Tuning an antibody Fv against a Glaciimonas regulatory protein

The surface this antibody covers is largely helical, a mix of exposed leucines and charged side chains bordered by loops from both ends of the chain. It belongs to a molybdate transport system regulatory protein from Glaciimonas, possibly just one domain of it. All structures and binding effects here are computed, not measured.

Target: MIDSKSIRLRVMRGDVIAFGPGKAALLLAIAEHGSISAAARSLEMSYRRAWMLVEEMNVSFQQPLVATATGGANGGGARITELARTILTRYERMSLKAAQAVAQDMAYIETLMIAEDKAFFAE

Starting Fv: VH: QVQLQESGGDLVKPGGSLRLSCAASGFSFDLIPMNWVRQAPGKGLEWLSSISGAGEYINYADSVKGRFTISRDNAKNSLYLQMNSLRAEDTAVYYCARLQRKNLFYYWIAYWGQGTLVTVSS VL: QSALTQPPSASGSPGQSVTISCTGTSSDVGRYNYISWYQQHPGKAPKLMIYEVSKRPSGVPDRFSGSKSGNTASLTVSGLQAEDEADYFCSSSNLFAVSVFGGGTKLTVL

The two are predicted to dock like this:
Amino acid sequence: MIDSKSIRLRVMRGDVIAFGPGKAALLLAIAEHGSISAAARSLEMSYRRAWMLVEEMNVSFQQPLVATATGGANGGGARITELARTILTRYERMSLKAAQAVAQDMAYIETLMIAEDKAFFAE
Amino acid sequence: QVQLQESGGDLVKPGGSLRLSCAASGFSFDLIPMNWVRQAPGKGLEWLSSISGAGEYINYADSVKGRFTISRDNAKNSLYLQMNSLRAEDTAVYYCARLQRKNLFYYWIAYWGQGTLVTVSS
Amino acid sequence: QSALTQPPSASGSPGQSVTISCTGTSSDVGRYNYISWYQQHPGKAPKLMIYEVSKRPSGVPDRFSGSKSGNTASLTVSGLQAEDEADYFCSSSNLFAVSVFGGGTKLTVL
Repeated sequence: MIDSKSIRLRVMRGDVIAFGPGKAALLLAIAEHGSISAAARSLEMSYRRAWMLVEEMNVSFQQPLVATATGGANGGGARITELARTILTRYERMSLKAAQAVAQDMAYIETLMIAEDKAFFAE
Repeated sequence: QVQLQESGGDLVKPGGSLRLSCAASGFSFDLIPMNWVRQAPGKGLEWLSSISGAGEYINYADSVKGRFTISRDNAKNSLYLQMNSLRAEDTAVYYCARLQRKNLFYYWIAYWGQGTLVTVSS
Repeated sequence: QSALTQPPSASGSPGQSVTISCTGTSSDVGRYNYISWYQQHPGKAPKLMIYEVSKRPSGVPDRFSGSKSGNTASLTVSGLQAEDEADYFCSSSNLFAVSVFGGGTKLTVL
């Protein structure tokens, strides 16, 4: 499940990944599906892994990125916060800008890579 | 629950202009890149334009570059296509298309509107 | 011209399997080697049948399957039914949401 022909940005805080592709994908999936469990299924990610990433995001920033409902007027579920939307917008901008800036070098590196099939992983 | 509704297709003369709209609902429109895709009668699908979620990265097919302008209004959950200098070969059904992504780098079109017909004829 | 090449037509009898090919170039700049497939009945919008080469969205029967070998992706329709008669398009999209389509294949159920 690895995309060998792309770059992936990680926002690092020391040795810890404060934000990156996995957390971005999960936020987008939560925004789409309205629950952590449905988001996890859409990403083929375990619920435990998804829950762990939500916890990490919610303690890593000045405000929570994911809000959960405990059974109110809207019922149970999850949604992303305005801070999460701001971070996602900035992260998309960073990612597209970086991809454009390195496109020529990336194209050259791609000519040196093996075919995409199952080359990275044995069965 | 995802809905995409195109409007604005009409009969216009060559050289004319037309503005298409697409009303989006049921998803976080501002987080999702969008496409316009057209299909001439009896022909295949032709990608025309793409726009990033924030609207900062825009691409056009060579066939429409300089004549068509994609835009979005995220406050109104709306996508637009301004078409100028229309030609007979622009006659087609125009689709609003919502991308789905696994992450910020992998996309496919997951949802299509029903299309709006543009006819360019004297 | 399309960067993805499909045969213009394919046919099969009810109950049989039909495979539709989609061949790209190895030098598609800025594109990932992931293919999606769309079914289109006359007068209707396209419908997503396969994404990420081989995955089915919810509600698509498992008789639709996808695969890839080299620069060729394949859509296989097994247990062919009359309702499968439609146009089929392959597609790929890059990180800027630029999409490319194959020319389409008309599948006829005999």

Numbering runs sequentially along each chain, without an antibody numbering scheme. The starting Fv is the first lead. Its heavy chain forms salt bridges with target Arg85, Glu92, Arg93 and Glu32, while heavy-chain Tyr57 and light-chain Phe96 rest on target Leu96 and Gln100.

I'd call heavy-chain Gly53 to Arg neutral for predicted binding. In CDR-H2, glycine only grazes target Glu92, whereas arginine forms a salt bridge with it and hydrogen-bonds to the target Leu88 backbone. Heavy-chain Arg101 loses its own bridge to Glu92, so the change may amount to a trade.

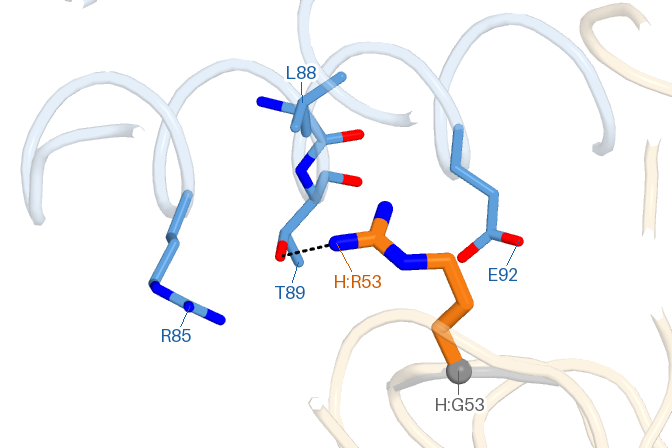
Heavy-chain Gly53 to Arg near target Leu88 and Glu92, with the old side chain gray, the new one orange and target residues blue. Dashes in these pictures mark polar contacts in a single prediction; the discussion ignores those that don't recur across predictions.

The mutant with heavy-chain Glu56 to Val, Tyr57 to Phe, Asn103 to Thr and Tyr106 to Arg is a predicted equal of the current lead. Val56 keeps contact with target Arg93 but cannot form a salt bridge, and Phe57 spreads over target Arg93, Leu96, Lys97 and Gln100. Thr103 makes no stable contact, while Arg106 leaves target Asp3 for a bridge to Glu116. Gains and losses may cancel.

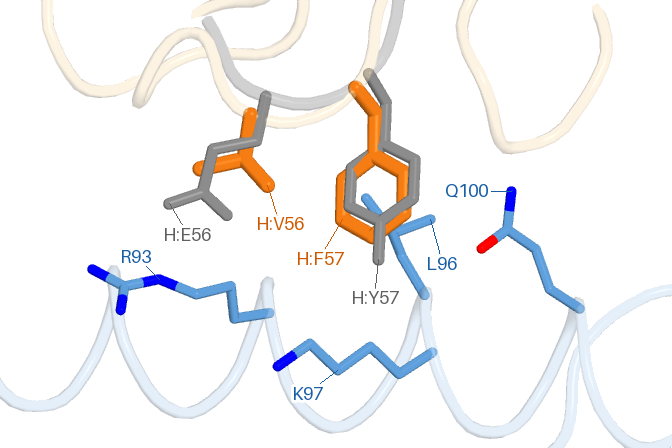
Heavy-chain Tyr57 to Phe and Glu56 to Val beside target Arg93, Leu96, Lys97 and Gln100.

Heavy-chain Gly53 to Leu with Glu56 to Asp makes the Fv stickier toward the target in the model. Leu53 lies against target Glu92 and hydrogen-bonds to it through the backbone, while the shorter Asp56 retains the bridge to target Arg93. Heavy-chain Arg98 and Arg101 lose their bridges, so closer packing may be the benefit, though neither mutation can be credited alone. This mutant becomes the current lead.

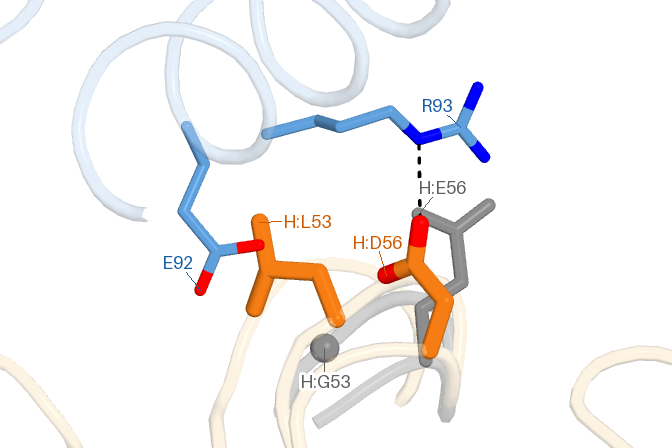
Heavy-chain Glu56 to Asp and Gly53 to Leu with target Glu92 and Arg93.

With heavy-chain Tyr57 to Phe, predicted binding is flat against the current lead. The ring stays on target Leu96 and Lys97 but leaves Gln100, suggesting that the hydroxyl is dispensable.

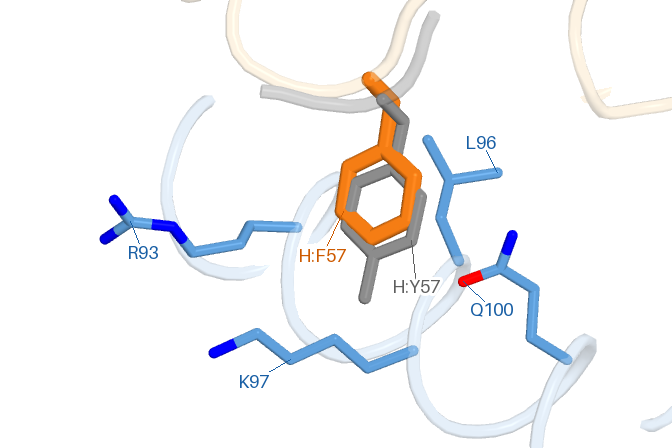
Heavy-chain Tyr57 to Phe among target Arg93, Leu96, Lys97 and Gln100.

Heavy-chain Ser52 to Phe with Tyr57 to Phe registers no change in computed affinity. Phe52 covers target Glu92 and Leu96, which serine only brushes, and Phe57 gives up target Lys97. As the pose shifts, heavy-chain Phe105 and light-chain Leu95 lose contacts, perhaps offsetting the new packing.

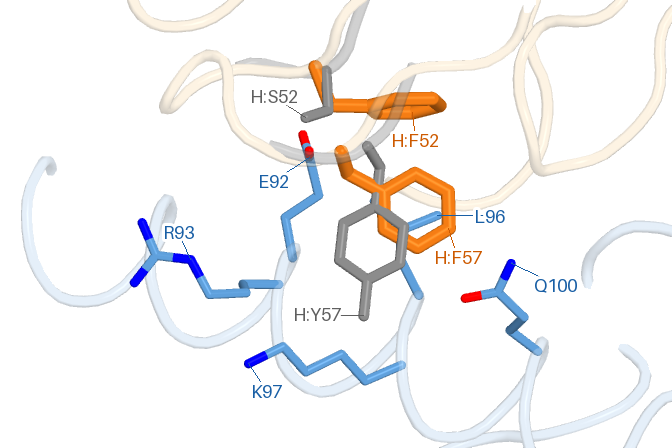
Heavy-chain Tyr57 to Phe and Ser52 to Phe near target Glu92, Leu96 and Gln100.

Light-chain Val29 to Ala has no effect on predicted binding. This CDR-L1 position goes from no stable contact to skimming target Glu110 and Lys118. The light chain picks up target Phe120 and Phe121, but its Phe96 leaves target Ala99.

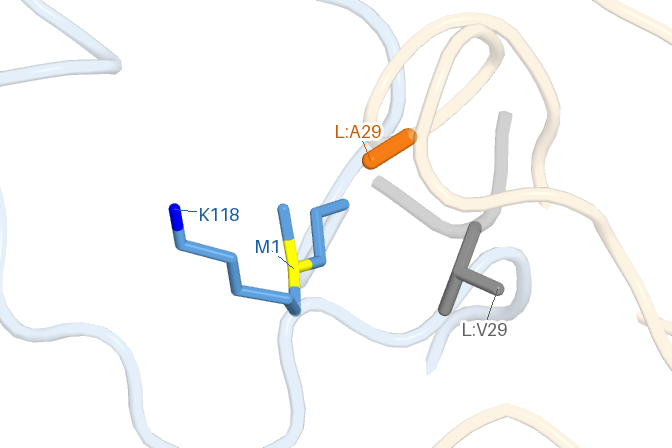
Light-chain Val29 to Ala near target Met1 and Lys118, with the old binder laid onto the new pose.

I'd call the combination of heavy-chain Ser28 to Thr, Leu53 to Gln, Tyr57 to Leu and light-chain Leu95 to Ile a heavy loser for predicted binding. No reliable pose emerges, so contacts cannot identify the cause. Ser28 was only marginally near target Arg85, but the other replaced residues packed against target Glu92 or Leu96.

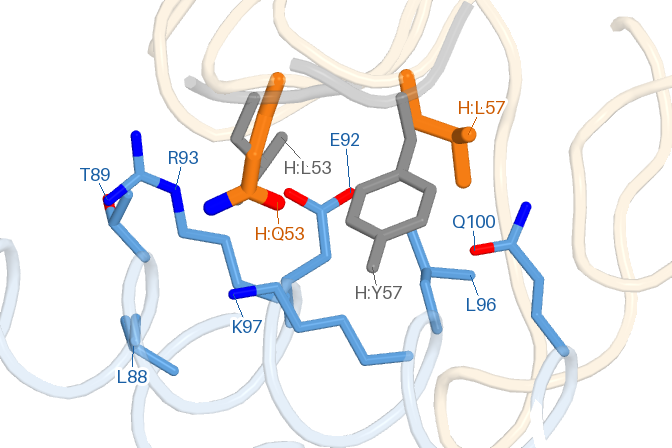
Heavy-chain Tyr57 to Leu and Leu53 to Gln with target Glu92, Arg93, Leu96 and Gln100.

The mutant carrying heavy-chain Ser52 to Arg, Asp56 to Gly, Gln100 to Ser and light-chain Tyr34 to Ser is a far weaker predicted binder than the current lead. Its placement is also uncertain. It removes the acid paired with target Arg93 and the ring on target Glu123, and adds a positive charge that might repel Arg93, but these effects cannot be separated.

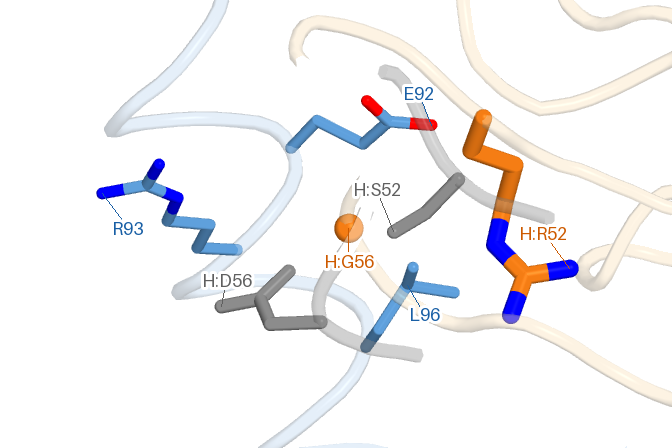
Heavy-chain Ser52 to Arg and Asp56 to Gly with target Glu92, Arg93 and Leu96.

Heavy-chain Ser52 to Ile with Leu53 to Gln leaves the modelled Fv less sticky. Ile52 merely brushes target Leu96, and Gln53 loses leucine's packing and backbone hydrogen bond at target Glu92. Heavy-chain Arg98 and Arg101 regain their bridges, which apparently cannot make up for the looser fit.

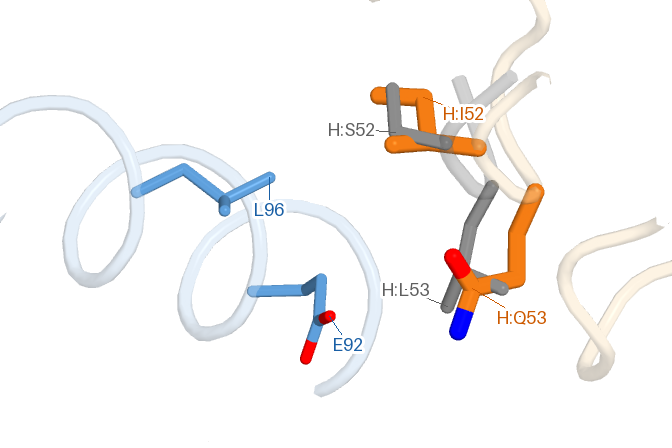
Heavy-chain Leu53 to Gln and Ser52 to Ile beside target Glu92 and Leu96.

With heavy-chain Asn103 to Lys and light-chain Ser26 to Lys, computed binding stays level. Lys103, like asparagine, only grazes target Ala25, and Lys26 comes just within reach of target Glu116. Neither charge finds a firm partner.

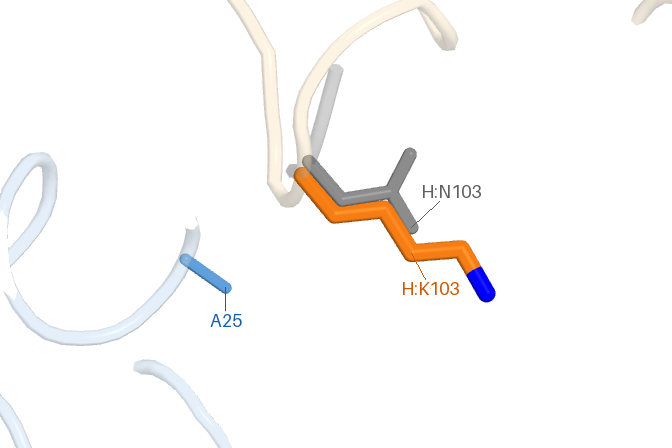
Heavy-chain Asn103 to Lys next to target Ala25.

Heavy-chain Leu53 to Arg with light-chain Gly30 to Asp registers a drop in predicted affinity. Arg53 again bridges to target Glu92 and bonds to the Leu88 backbone, but lacks leucine's backbone bond to Glu92. Position 30 moves from faint contact with target Ser4 and Glu116 to faint contact with Lys5. Since arginine earlier only matched glycine, losing leucine is a plausible cause, though Asp30 may contribute.

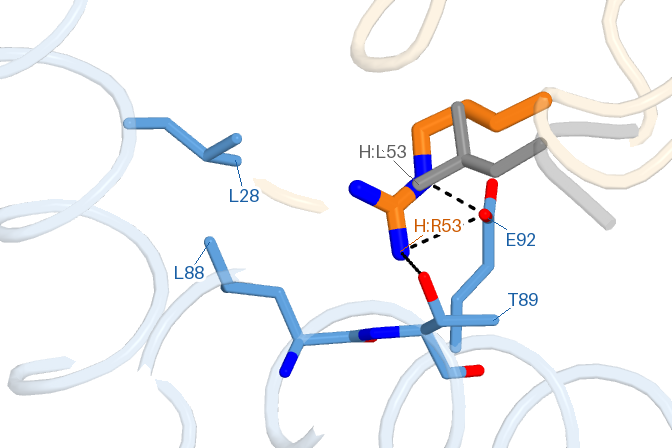
Heavy-chain Leu53 to Arg with target Leu28, Leu88, Thr89 and Glu92.

Light-chain Tyr34 to Asn with Ser93 to Lys has no net effect on modelled binding. Tyrosine's packing on target Glu123 and serine's slight contact with target Asp3 both disappear, so neither seems essential.

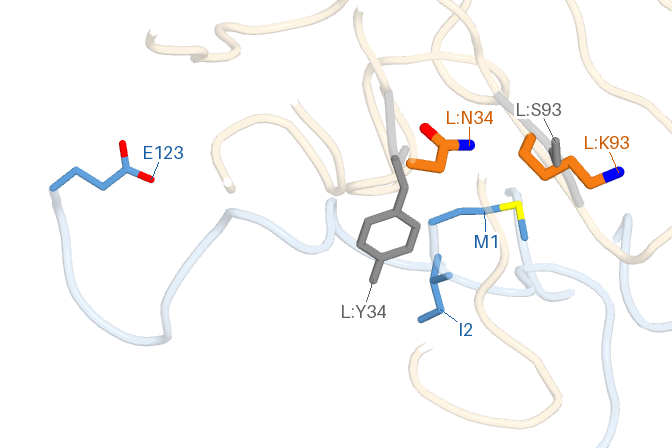
Light-chain Tyr34 to Asn and Ser93 to Lys with target Met1, Ile2 and Glu123.

I'd call heavy-chain Tyr106 to Arg neutral for predicted binding. In the current lead's pose, neither side chain at this CDR-H3 position holds a contact with the target.

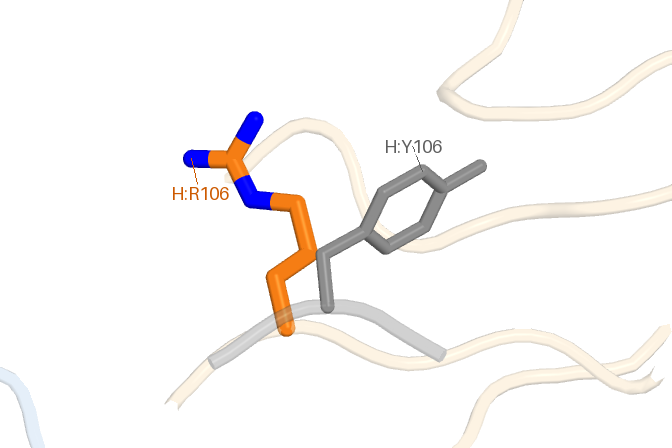
Heavy-chain Tyr106 to Arg, with no target residue close enough to draw.

The mutant with heavy-chain Ile32 to Ser and Tyr57 to Phe, plus light-chain Val29 to Ala and Leu95 to Tyr, is a stronger predicted binder than the current lead. In CDR-L3, Leu95 reaches only target Leu96, whereas Tyr95 also covers Ser6 and Ala99 and hydrogen-bonds to the Ile7 backbone. Phe57 and Ala29 were each neutral alone, and position 32 stays off the target. That makes the larger, hydroxyl-bearing Tyr95 the likeliest contributor, though it is not isolated. All four mutations carry forward.

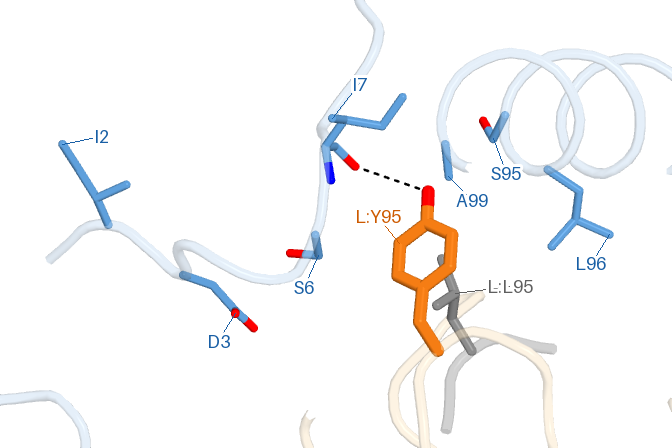
Light-chain Leu95 to Tyr among target Ser6, Ile7, Leu96 and Ala99.

Heavy-chain Leu31 to Glu, together with light-chain Arg31 to Lys, Tyr32 to Met and Val53 to Ile, makes the Fv less sticky in the model. It adopts a different pose, with Lys31 on target Leu96 and Met32 and Ile53 out of contact like their predecessors. Glu31 abandons leucine's place against target Leu28, Arg85 and Leu88, perhaps because a charge suits this largely greasy patch poorly.

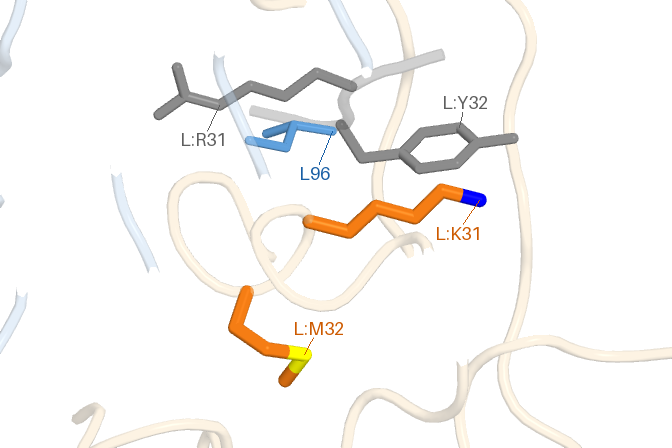
Light-chain Arg31 to Lys and Tyr32 to Met with target Leu96, the old binder laid onto the new pose.

With heavy-chain Ser52 to Phe, predicted binding rises above the current lead. The ring fills space over target Glu92 and Leu96 that serine hardly reaches, and heavy-chain Arg101 regains its bridge to Glu92. Phe52 brought no gain in the earlier pairing with Phe57, so its value seems to depend on the surrounding sequence. This mutant becomes the current lead.

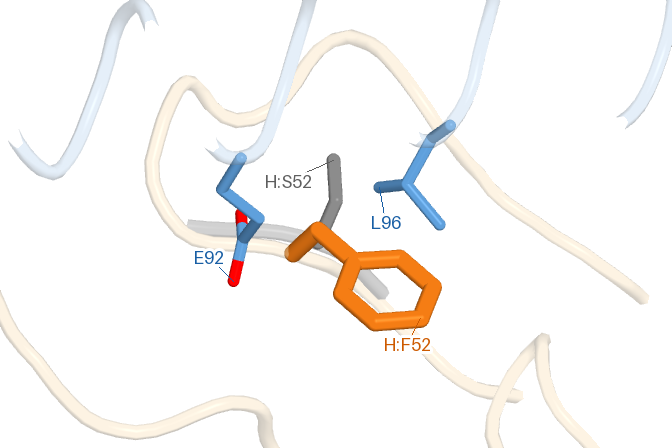
Heavy-chain Ser52 to Phe beside target Glu92 and Leu96.

Light-chain Phe96 to Tyr registers no change in computed affinity. The ring keeps target Leu96 but exchanges Ala99 and Gln100 for Met1, with no evident benefit from the hydroxyl.

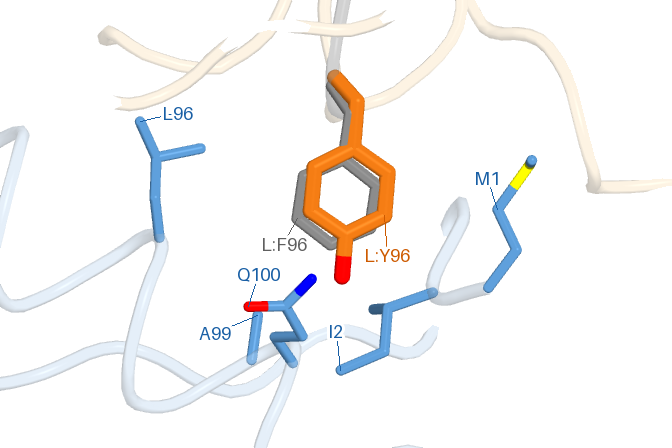
Light-chain Phe96 to Tyr near target Met1, Leu96, Ala99 and Gln100.

The best design carries heavy-chain Ser32, Phe52, Leu53, Asp56 and Phe57 with light-chain Ala29 and Tyr95. It is predicted to bind far better than the starting Fv, through a confidently modelled interface.

Final Fv: VH: QVQLQESGGDLVKPGGSLRLSCAASGFSFDLSPMNWVRQAPGKGLEWLSSIFLAGDFINYADSVKGRFTISRDNAKNSLYLQMNSLRAEDTAVYYCARLQRKNLFYYWIAYWGQGTLVTVSS VL: QSALTQPPSASGSPGQSVTISCTGTSSDAGRYNYISWYQQHPGKAPKLMIYEVSKRPSGVPDRFSGSKSGNTASLTVSGLQAEDEADYFCSSSNYFAVSVFGGGTKLTVL

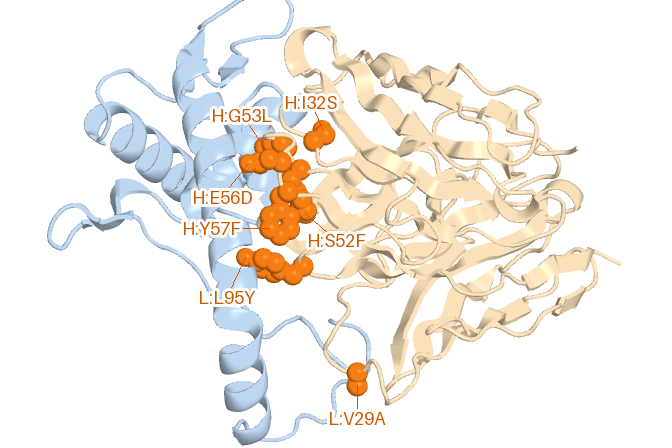
The final complex, with the target pale blue, the binder pale orange and side chains that differ from the start as orange spheres.

The predictions favor close packing along the target helix from Glu92 to Gln100. That means aromatic rings around target Leu96, from heavy-chain Phe52, Phe57 and Phe105 and light-chain Tyr95 and Phe96, with heavy-chain Leu53 against target Glu92. Nearby, heavy-chain Leu31 and Leu104 supply further nonpolar contact. Complementary charges frame this core: heavy-chain Asp30 and Asp56 meet target Arg85 and Arg93, and heavy-chain Arg98 and Arg101 meet target Glu32 and Glu92. The light chain also covers target Phe120 and Phe121, although mutations near that tail show little effect alone.

The predictions argue against polar replacements for heavy-chain Leu53 or Leu31, and against changing several core contacts to smaller or charged residues at once, though that evidence comes from combined mutations. Extra positive charges at the rim bring no predicted gain.